The target is a bacterial deazaflavin-dependent nitroreductase family protein.

Target sequence: MATSTHVKKPGWFTVNVFNRTVAWLTRRGLSVWGSRVLAVRGRKSGQWRTTPVNLLTVDGEQYLVAPRGHVQWTHNMRAAGGGELHLGKHVDVFTATEVADDDKVPLLRAYLKRWKAEVGVFFNGVGPDSPDTDLRRIAPDHPVFRITITN

Starting binder: GEEEREAREDRMGELALEALEELARMIAHPERITERDKRRAEELLAFLYGARQSARAWEVMMRRLREAAKTNPELKEPLEEYEEVDAEAEAQ

Modelled complex:
């Protein structure tokens, strides 16, 4: 139907379509750019909630970054203290510790260097080559969790 | 002109469906996925990311996807996901 070709779609829509495609592939066992499906218990419902994430590795440690900011999965992660990472049928169970704002700069830089094409829109023009002061400024808006696989 | 842009966007929509079909074939047998397939999947994903920014290309792709999903069950899940995103966009 030609009438829908004139509807302007918001930027959130365009990124959400990409996320759903990545989640689809990841659920079927195809990881692209380090993709995993994160599962965390809902802090109110107690039910599993899932979202695609990219697993960041820096100096042998593993991290999850929330590019969209303080969202439901970050609140649930704080309450649960951990969760699961799924790739196809494989499941890693983990515990999580939130990274302090002052410690985020190298992690956010590494995250942006790896995935800027996917997530850069959420960082208000701050990129992997931005000065430390810019990364420090946006750090409180982007939760980061250090995770430890326990299984 | 306008006709040339629309033809280009129509081709982008058709190619976007072809990309989804190729991805669906890969994940139908995930145990057979090679490193070359992963690199190809990344290229196809990058194309889909670009193509979905055109409203016309998106509508062409969605029309074709609805038809293709009738005979390809591996396309039903991405169709359901994309129709949900379309519904959210229309409500705004």
């Amino acid at each position: 139907m030609a009438t829908s070709t004139h509807v302007k779609k918001p930027g959130w829509f365009t990124v959400n379509v990409f996320n759903r495609t990545v989640a689809w592939l990841t659920r079927r066992g195809l990881s692209v750019w380090g993709s995993r499906v994160l599962a965390v218990r809902g802090r109110k419902s107690g039910q599993w909630r899932t979202t695609p994430v990219n697993l960041l590795t820096v100096d042998g440690e593993q991290y999850l970054v929330a590019p969209r900011g303080h969202v439901q999965w970050t609140h649930n992660m704080r309450a649960a203290g951990g969760g699961e990472l799924h790739l196809g049928k494989h499941v890693d169970v983990f515990t999580a510790t939130e990274v302090a704002d002052d410690d985020k700069v190298p992690l956010l830089r590494a995250y942006l260097k790896r995935w800027k094409a996917e997530v850069g829109v959420f960082f208000n023009g701050v990129g992997p080559d931005s000065p430390d002061t810019d990364l420090r400024r946006i750090a409180p808006d982007h939760p980061v969790f250090r995770i430890t696989i326990t299984n | 002109g306008e006709e040339e842009r629309e033809a280009r966007e129509d081709r982008m929509g058709e190619l976007a469906l072809e990309a989804l079909e190729e991805l669906a074939r890969m994940i139908a047998h995930p145990e057979r996925i090679t490193e070359r397939d992963k690199r190809r999947a990344e290229e196809l994903l990058a194309f889909l990311y670009g193509a979905r920014q055109s409203a016309r290309a998106w509508e062409v792709m969605m029309r074709r996807l609805r038809e293709a999903a009738k005979t390809n069950p591996e396309l039903k899940e991405p169709l359901e996901e994309y129709e949900e995103v379309d519904a959210e966009a229309e409500a705004q």

Every structure and binding effect here is a prediction, drawn from computer-generated interfaces rather than measurements.

## Round 1: Leu45, Tyr82 and Glu84

Are the binder mutations p.Leu45Gln, p.Tyr82Val and p.Glu84Gln tolerated without loss of affinity? No, predicted affinity falls sharply, and the starting design remains the incumbent.

The variant has no reliable placement. Originally, Leu45 in helix 2 nestles among the target's Phe18, Thr21, Val22, Leu25, Val32 and Trp33, a greasy patch that probably disfavors polar glutamine. But helix 4 also gives up Tyr82's hydrogen bond to target Thr21 and Glu84's salt bridge to target Arg20, so blame is uncertain.

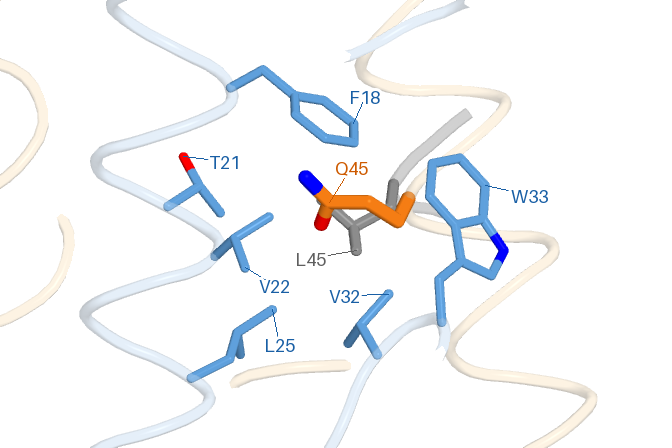
Binder mutation p.Leu45Gln near target Phe18, Leu25 and Trp33, with the old side chain gray, the new one orange and target residues blue. In every panel, a dashed line is a polar contact in that particular model; a bond that most other predictions lack is treated as absent in the text.

## Round 2: Leu48 and Tyr82

Suppose p.Leu48Met and p.Tyr82Thr were introduced. What would happen to binding? It would probably weaken greatly.

No convincing complex emerges. Binder Leu48 only grazes target Thr21, whereas Tyr82 hydrogen-bonds to it and rests against target Val17. Threonine keeps a hydroxyl but lacks tyrosine's reach, a plausible liability that cannot be separated from the methionine's effect.

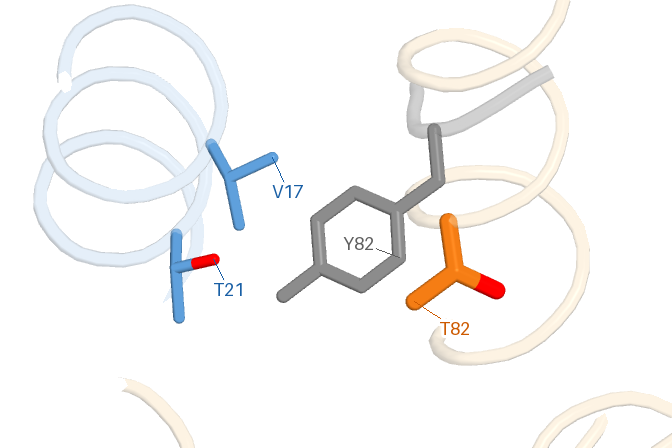
Binder mutation p.Tyr82Thr beside target Val17 and Thr21.

## Round 3: Glu42, Gln53 and Glu59

If p.Glu42Asp, p.Gln53Glu and p.Glu59Lys were the only differences from the incumbent, would binding stay the same? No, it is predicted to decrease.

In helix 2, the shorter Asp42 gains hydrogen bonds to target Trp33 but loses Glu42's contact with target Val32, and binder Leu45 parts from target Leu25. Position 53 has no steady partner either way. In helix 3, reversing Glu59's charge removes its salt bridge to target Lys9. These losses may outweigh the new bonds.

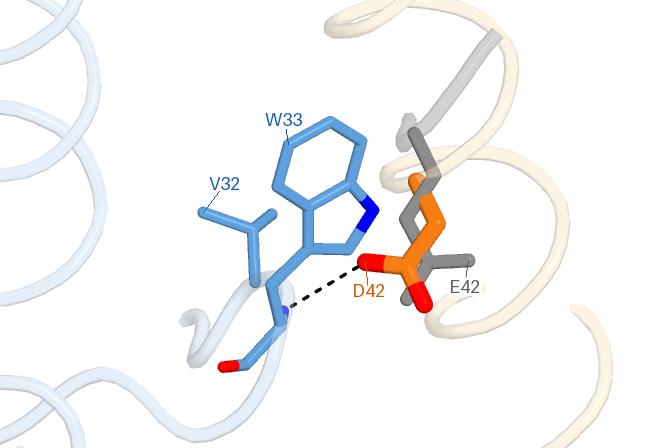
Binder mutation p.Glu42Asp beside target Val32 and Trp33.

## Round 4: Glu42, Tyr82 and Asp86

Can the binder take p.Glu42Trp, p.Tyr82Phe and p.Asp86Leu without losing affinity? No, the predicted loss is large.

The model cannot place this variant with confidence. Tryptophan adds bulk where Glu42 meets the target's Val32 and Trp33, phenylalanine lacks the hydroxyl that can bond to target Thr21, and leucine cannot replace Asp86's salt bridge to target Lys9. Any of these could matter.

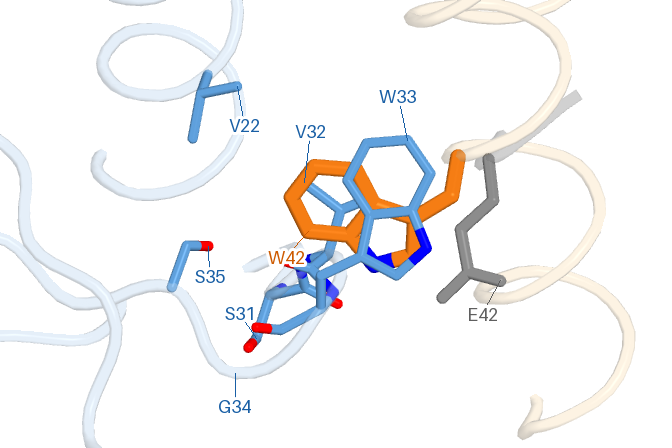
Binder mutation p.Glu42Trp, overlaid on the earlier pose, near target Val32 and Trp33.

## Round 5: Ile27 and Glu42

Suppose the binder carried p.Ile27Trp and p.Glu42Asn. How would it bind? Probably far more weakly.

Its position on the target becomes uncertain. Ile27 in helix 1 fits against the target's Trp24, Leu25, Arg28 and Leu30, a niche that may favor a compact, branched side chain. Asparagine also shortens the binder's reach toward target Val32.

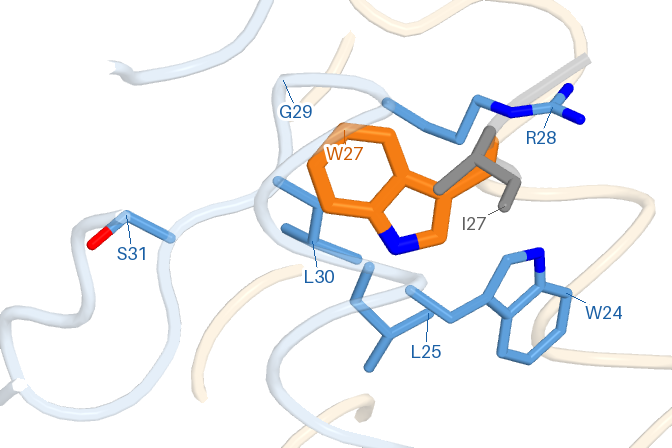
Binder mutation p.Ile27Trp, overlaid on the earlier pose, near target Trp24, Leu25, Arg28 and Leu30.

## Round 6: Ala41

With p.Ala41Lys as the only difference, would binding be unchanged? No, it is predicted to drop steeply.

Ala41 in helix 2 just brushes the target's Leu30 and Val32, yet this mutation alone leaves no dependable binding arrangement. A long, charged side chain probably finds neither room nor a partner beside these hydrophobic residues.

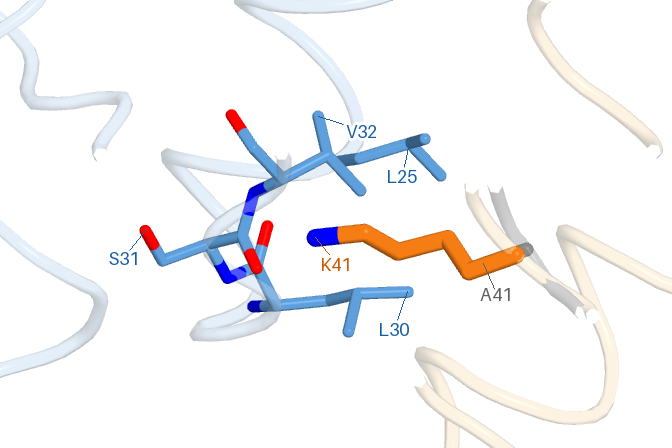
Binder mutation p.Ala41Lys, overlaid on the earlier pose, near target Leu25, Leu30 and Val32.

## Round 7: Glu59, Glu77 and Gln92

Are p.Glu59Met, p.Glu77Asp and p.Gln92Glu tolerated? No, much of the predicted affinity is lost.

No trustworthy pose is found. Methionine cannot form Glu59's salt bridge to target Lys9. The binder's loop residue Glu77 lies on target Trp24 and pairs with target Arg27 and Arg28, an arrangement the shorter aspartate may not reproduce. Terminal Gln92 only skims the target's Pro10 and Trp12.

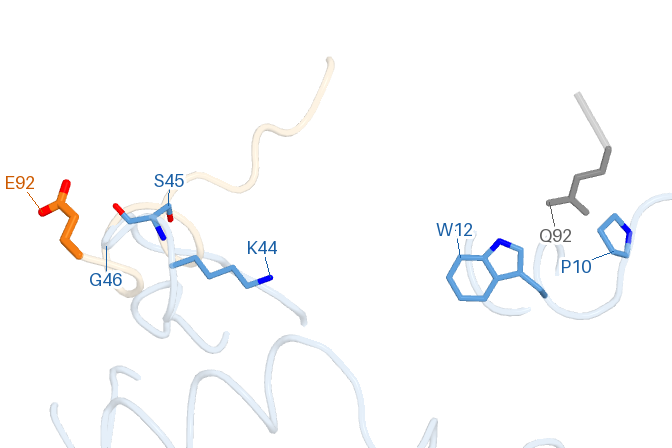
Binder mutation p.Gln92Glu, overlaid on the earlier pose, near target Pro10 and Trp12.

## Round 8: Glu42, Tyr49 and Asp86

What would happen if p.Glu42Gly, p.Tyr49Ala and p.Asp86Glu were introduced? Binding would likely weaken severely.

The predicted docking is unreliable. Glycine and alanine strip helix 2 of side chains that cover the target's Val32, Trp33 and Phe18, and glycine may also loosen the helix. Glu86 keeps the charge that pairs with target Lys9, though at a different length.

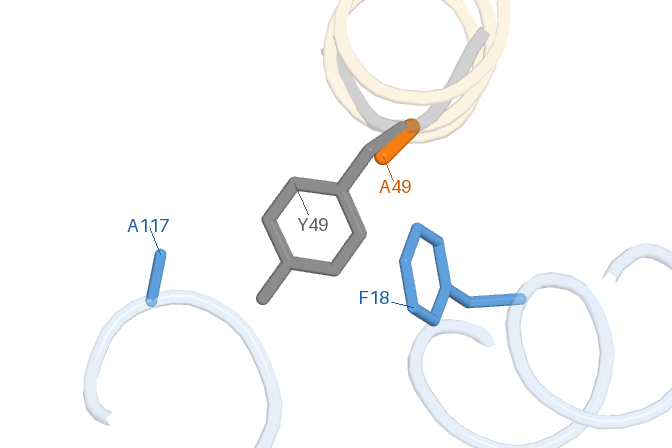
Binder mutation p.Tyr49Ala, overlaid on the earlier pose, near target Phe18 and Ala117.

## Round 9: Gln53

If p.Gln53Lys were the sole change, would binding remain the same? No, it is predicted to increase, and this variant becomes the incumbent.

Neither side chain touches the target steadily, so direct contacts do not explain the gain. The binder shifts: its Met26 meets target Leu30 and its Glu42 hydrogen-bonds to the backbone of target Trp33. Meanwhile, binder Leu45 leaves target Phe18, and binder Glu77 releases target Arg28.

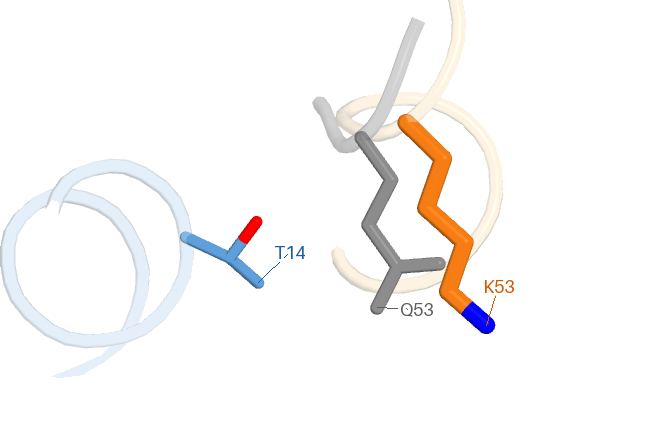
Binder mutation p.Gln53Lys near target Thr14.

## Round 10: Pro78 and Glu81

Are p.Pro78Leu and p.Glu81Ala tolerated without loss of affinity? Yes, predicted affinity is about unchanged, and the incumbent stays.

In this binder loop, leucine lies against target Trp24 as proline did. Ala81 gives up salt bridges to the target's Arg20 and Arg27 but makes a backbone hydrogen bond to Arg20, while binder Leu75 and Leu45 pick up target Trp24 and Phe18, respectively. Gains and losses may cancel.

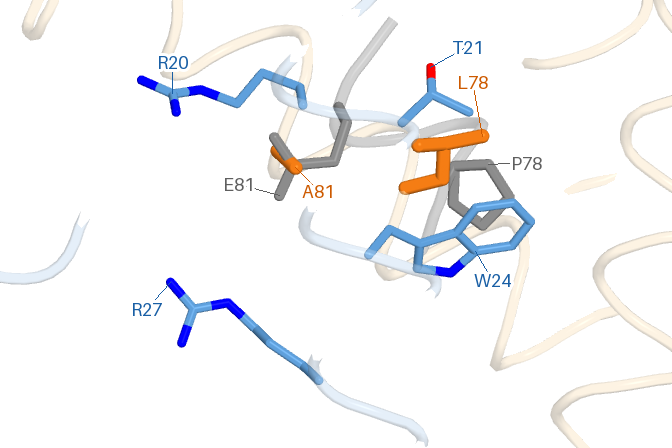
Binder mutations p.Glu81Ala and p.Pro78Leu near target Arg20, Trp24 and Arg27.

## Round 11: Leu45, Tyr49 and Glu77

Suppose p.Leu45Met, p.Tyr49Leu and p.Glu77Ile were introduced. What would binding do? It would likely improve, and all three are carried forward.

The pose moves. Flexible Met45 keeps leucine's contacts and regains target Phe18. Leu49 holds target Phe18 too, exchanging target Thr14 for Trp33, Ala117 and Glu118. Ile77 stays on target Trp24 without the salt bridge to Arg27. Binder Leu48 also reaches target Phe18, and binder Arg52 makes a backbone hydrogen bond to target Thr14, although binder Glu42 loses some of its grip. Better hydrophobic packing is a plausible explanation, but no single mutation can claim it.

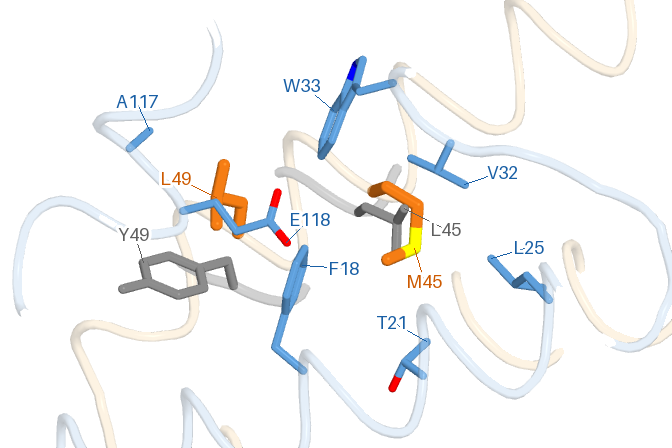
Binder mutations p.Leu45Met and p.Tyr49Leu near target Phe18, Leu25, Trp33, Ala117 and Glu118.

## Round 12: Lys38 and Trp58

If only p.Lys38Arg and p.Trp58Tyr distinguished a variant from the incumbent, would binding be the same? No, it is predicted to rise, and both mutations are kept.

Arg38 in helix 2 leans on target Leu30, which lysine hardly reached. In helix 3, the smaller ring of Tyr58 retains the target's Thr14 and Val17 and trades Phe18 for Phe13. As the binder resettles, its Ala46 meets target Trp33 while its Leu49 leaves it, and its Glu42 recovers target Val32 and the bond to Trp33's backbone. The pair may seat helix 2 more snugly.

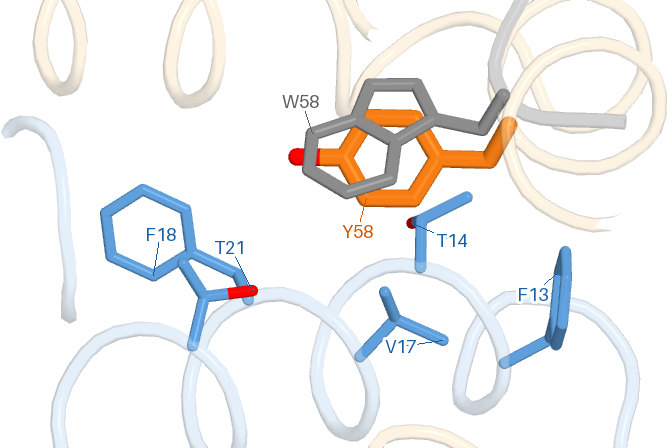
Binder mutation p.Trp58Tyr near target Phe13, Thr14, Val17 and Phe18.

## Round 13: Met61

Is p.Met61Leu tolerated without loss of affinity? No, predicted affinity declines.

Met61 in helix 3 makes only glancing contact with target Val17, and leucine has no steady contact. The pose shifts, pulling binder Leu48 and Arg52 off target Phe18, and Arg52 off target Glu118. Branched leucine may alter how the binder's own helices fit together.

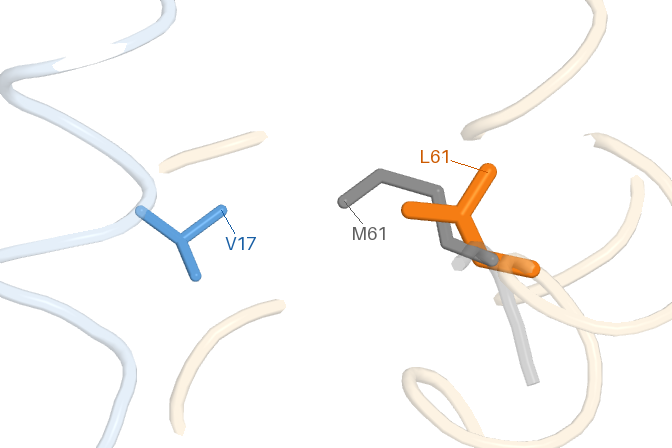
Binder mutation p.Met61Leu near target Val17.

## Round 14: Arg38, Ser54 and Glu88

Suppose the incumbent acquired p.Arg38Ile, p.Ser54Val and p.Glu88Ala. How would binding respond? It would probably weaken a great deal.

The variant finds no well-defined position. Isoleucine may fall short of target Leu30, and alanine removes most of the side chain that meets target Gln72. Binder Ser54 scarcely touches target Thr14, but valine could strain its loop. The cause remains unresolved.

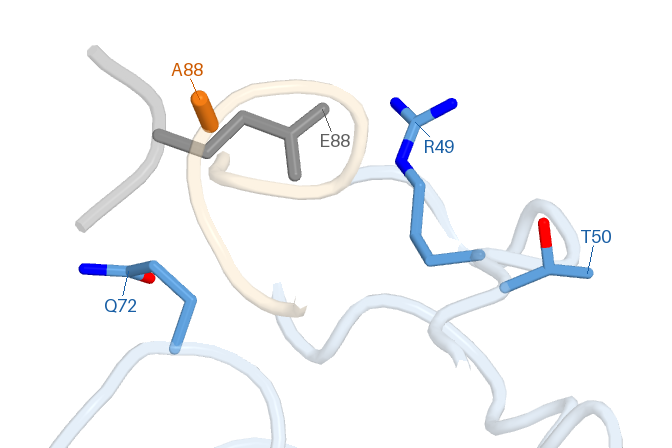
Binder mutation p.Glu88Ala near target Arg49, Thr50 and Gln72.

## Round 15: Ile27

If p.Ile27Met were the only difference, would binding hold steady? No, it is predicted to fall sharply.

Methionine touches the same target residues as isoleucine: Trp24, Leu25, Arg28 and Leu30. Yet the binder moves. Its Met61 gains target Val17, but its Ala41, Leu48 and Glu59 lose the target's Leu30, Phe18 and Phe13, respectively. Together with the tryptophan variant, this suggests that isoleucine's shape matters beyond its hydrophobicity.

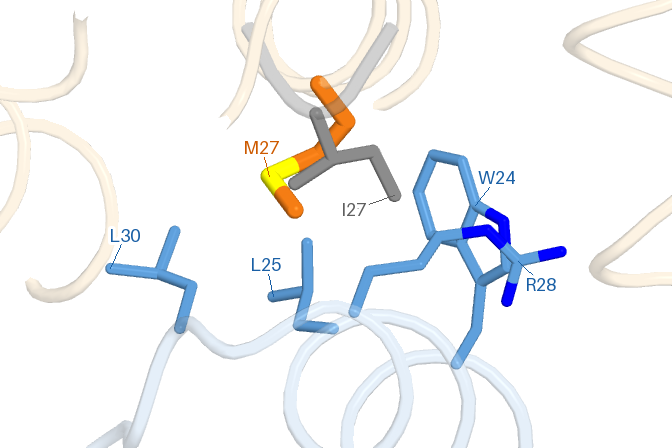
Binder mutation p.Ile27Met among target Trp24, Leu25, Arg28 and Leu30.

## Round 16: Leu23, Tyr58 and Tyr82

Can p.Leu23Tyr, p.Tyr58Met and p.Tyr82Phe be made without losing affinity? No, predicted affinity drops substantially.

In helix 1, Tyr23 keeps target Leu25 but loses Trp24. Met58 merely brushes target Thr14, abandoning Phe13 and Val17. Phe82 moves from target Asn16 onto Val17, Arg20, Thr21 and Trp24, while the shifted helix 2 loses contacts with target Leu30 and Val32. The added packing apparently cannot repay those losses.

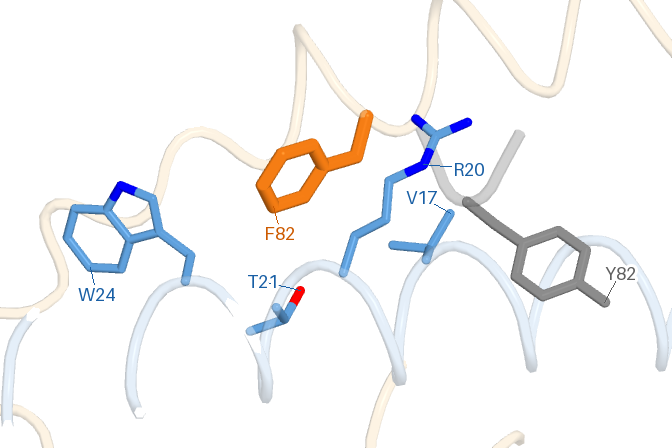
Binder mutation p.Tyr82Phe near target Val17, Arg20, Thr21 and Trp24, with the old binder overlaid on the new pose.

## What this target wants

The best design comes from round 12 and carries p.Lys38Arg, p.Leu45Met, p.Tyr49Leu, p.Gln53Lys, p.Trp58Tyr and p.Glu77Ile. It is predicted to bind far better than the start, with a confidently modelled interface.

Final binder: GEEEREAREDRMGELALEALEELARMIAHPERITERDRRRAEELMAFLLGARKSARAYEVMMRRLREAAKTNPELKIPLEEYEEVDAEAEAQ

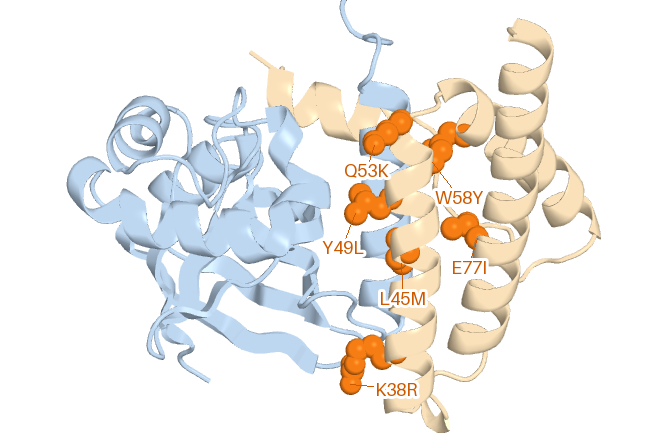
The final complex, with the target pale blue, the binder pale orange and the side chains that differ from the start as orange spheres.

The predictions favor well-fitted hydrophobic coverage of the target's Phe13-to-Trp33 stretch. Binder Leu23, Ile27 and Ile77 gather around target Trp24, binder Met45, Leu48 and Leu49 cover target Phe18, and aromatic Tyr58 meets target Phe13 and Val17. Around that core, binder Arg38 rests on target Leu30, while binder Glu42 and Arg52 hydrogen-bond to the backbones of target Trp33 and Glu118.

Single mutations give the firmest guidance: the predictions favor branched isoleucine at binder position 27, small alanine at 41, methionine over leucine at 61, and lysine over glutamine at 53. More tentatively, they favor keeping Glu42 and Tyr82, since every replacement fares worse, though always alongside other mutations. The salt bridges from binder positions 77 and 81 appear expendable when packing compensates. What the predictions suggest avoiding is polar or charged side chains in the hydrophobic patch, stripping down helix 2, and assuming that a residue with little contact is free to change.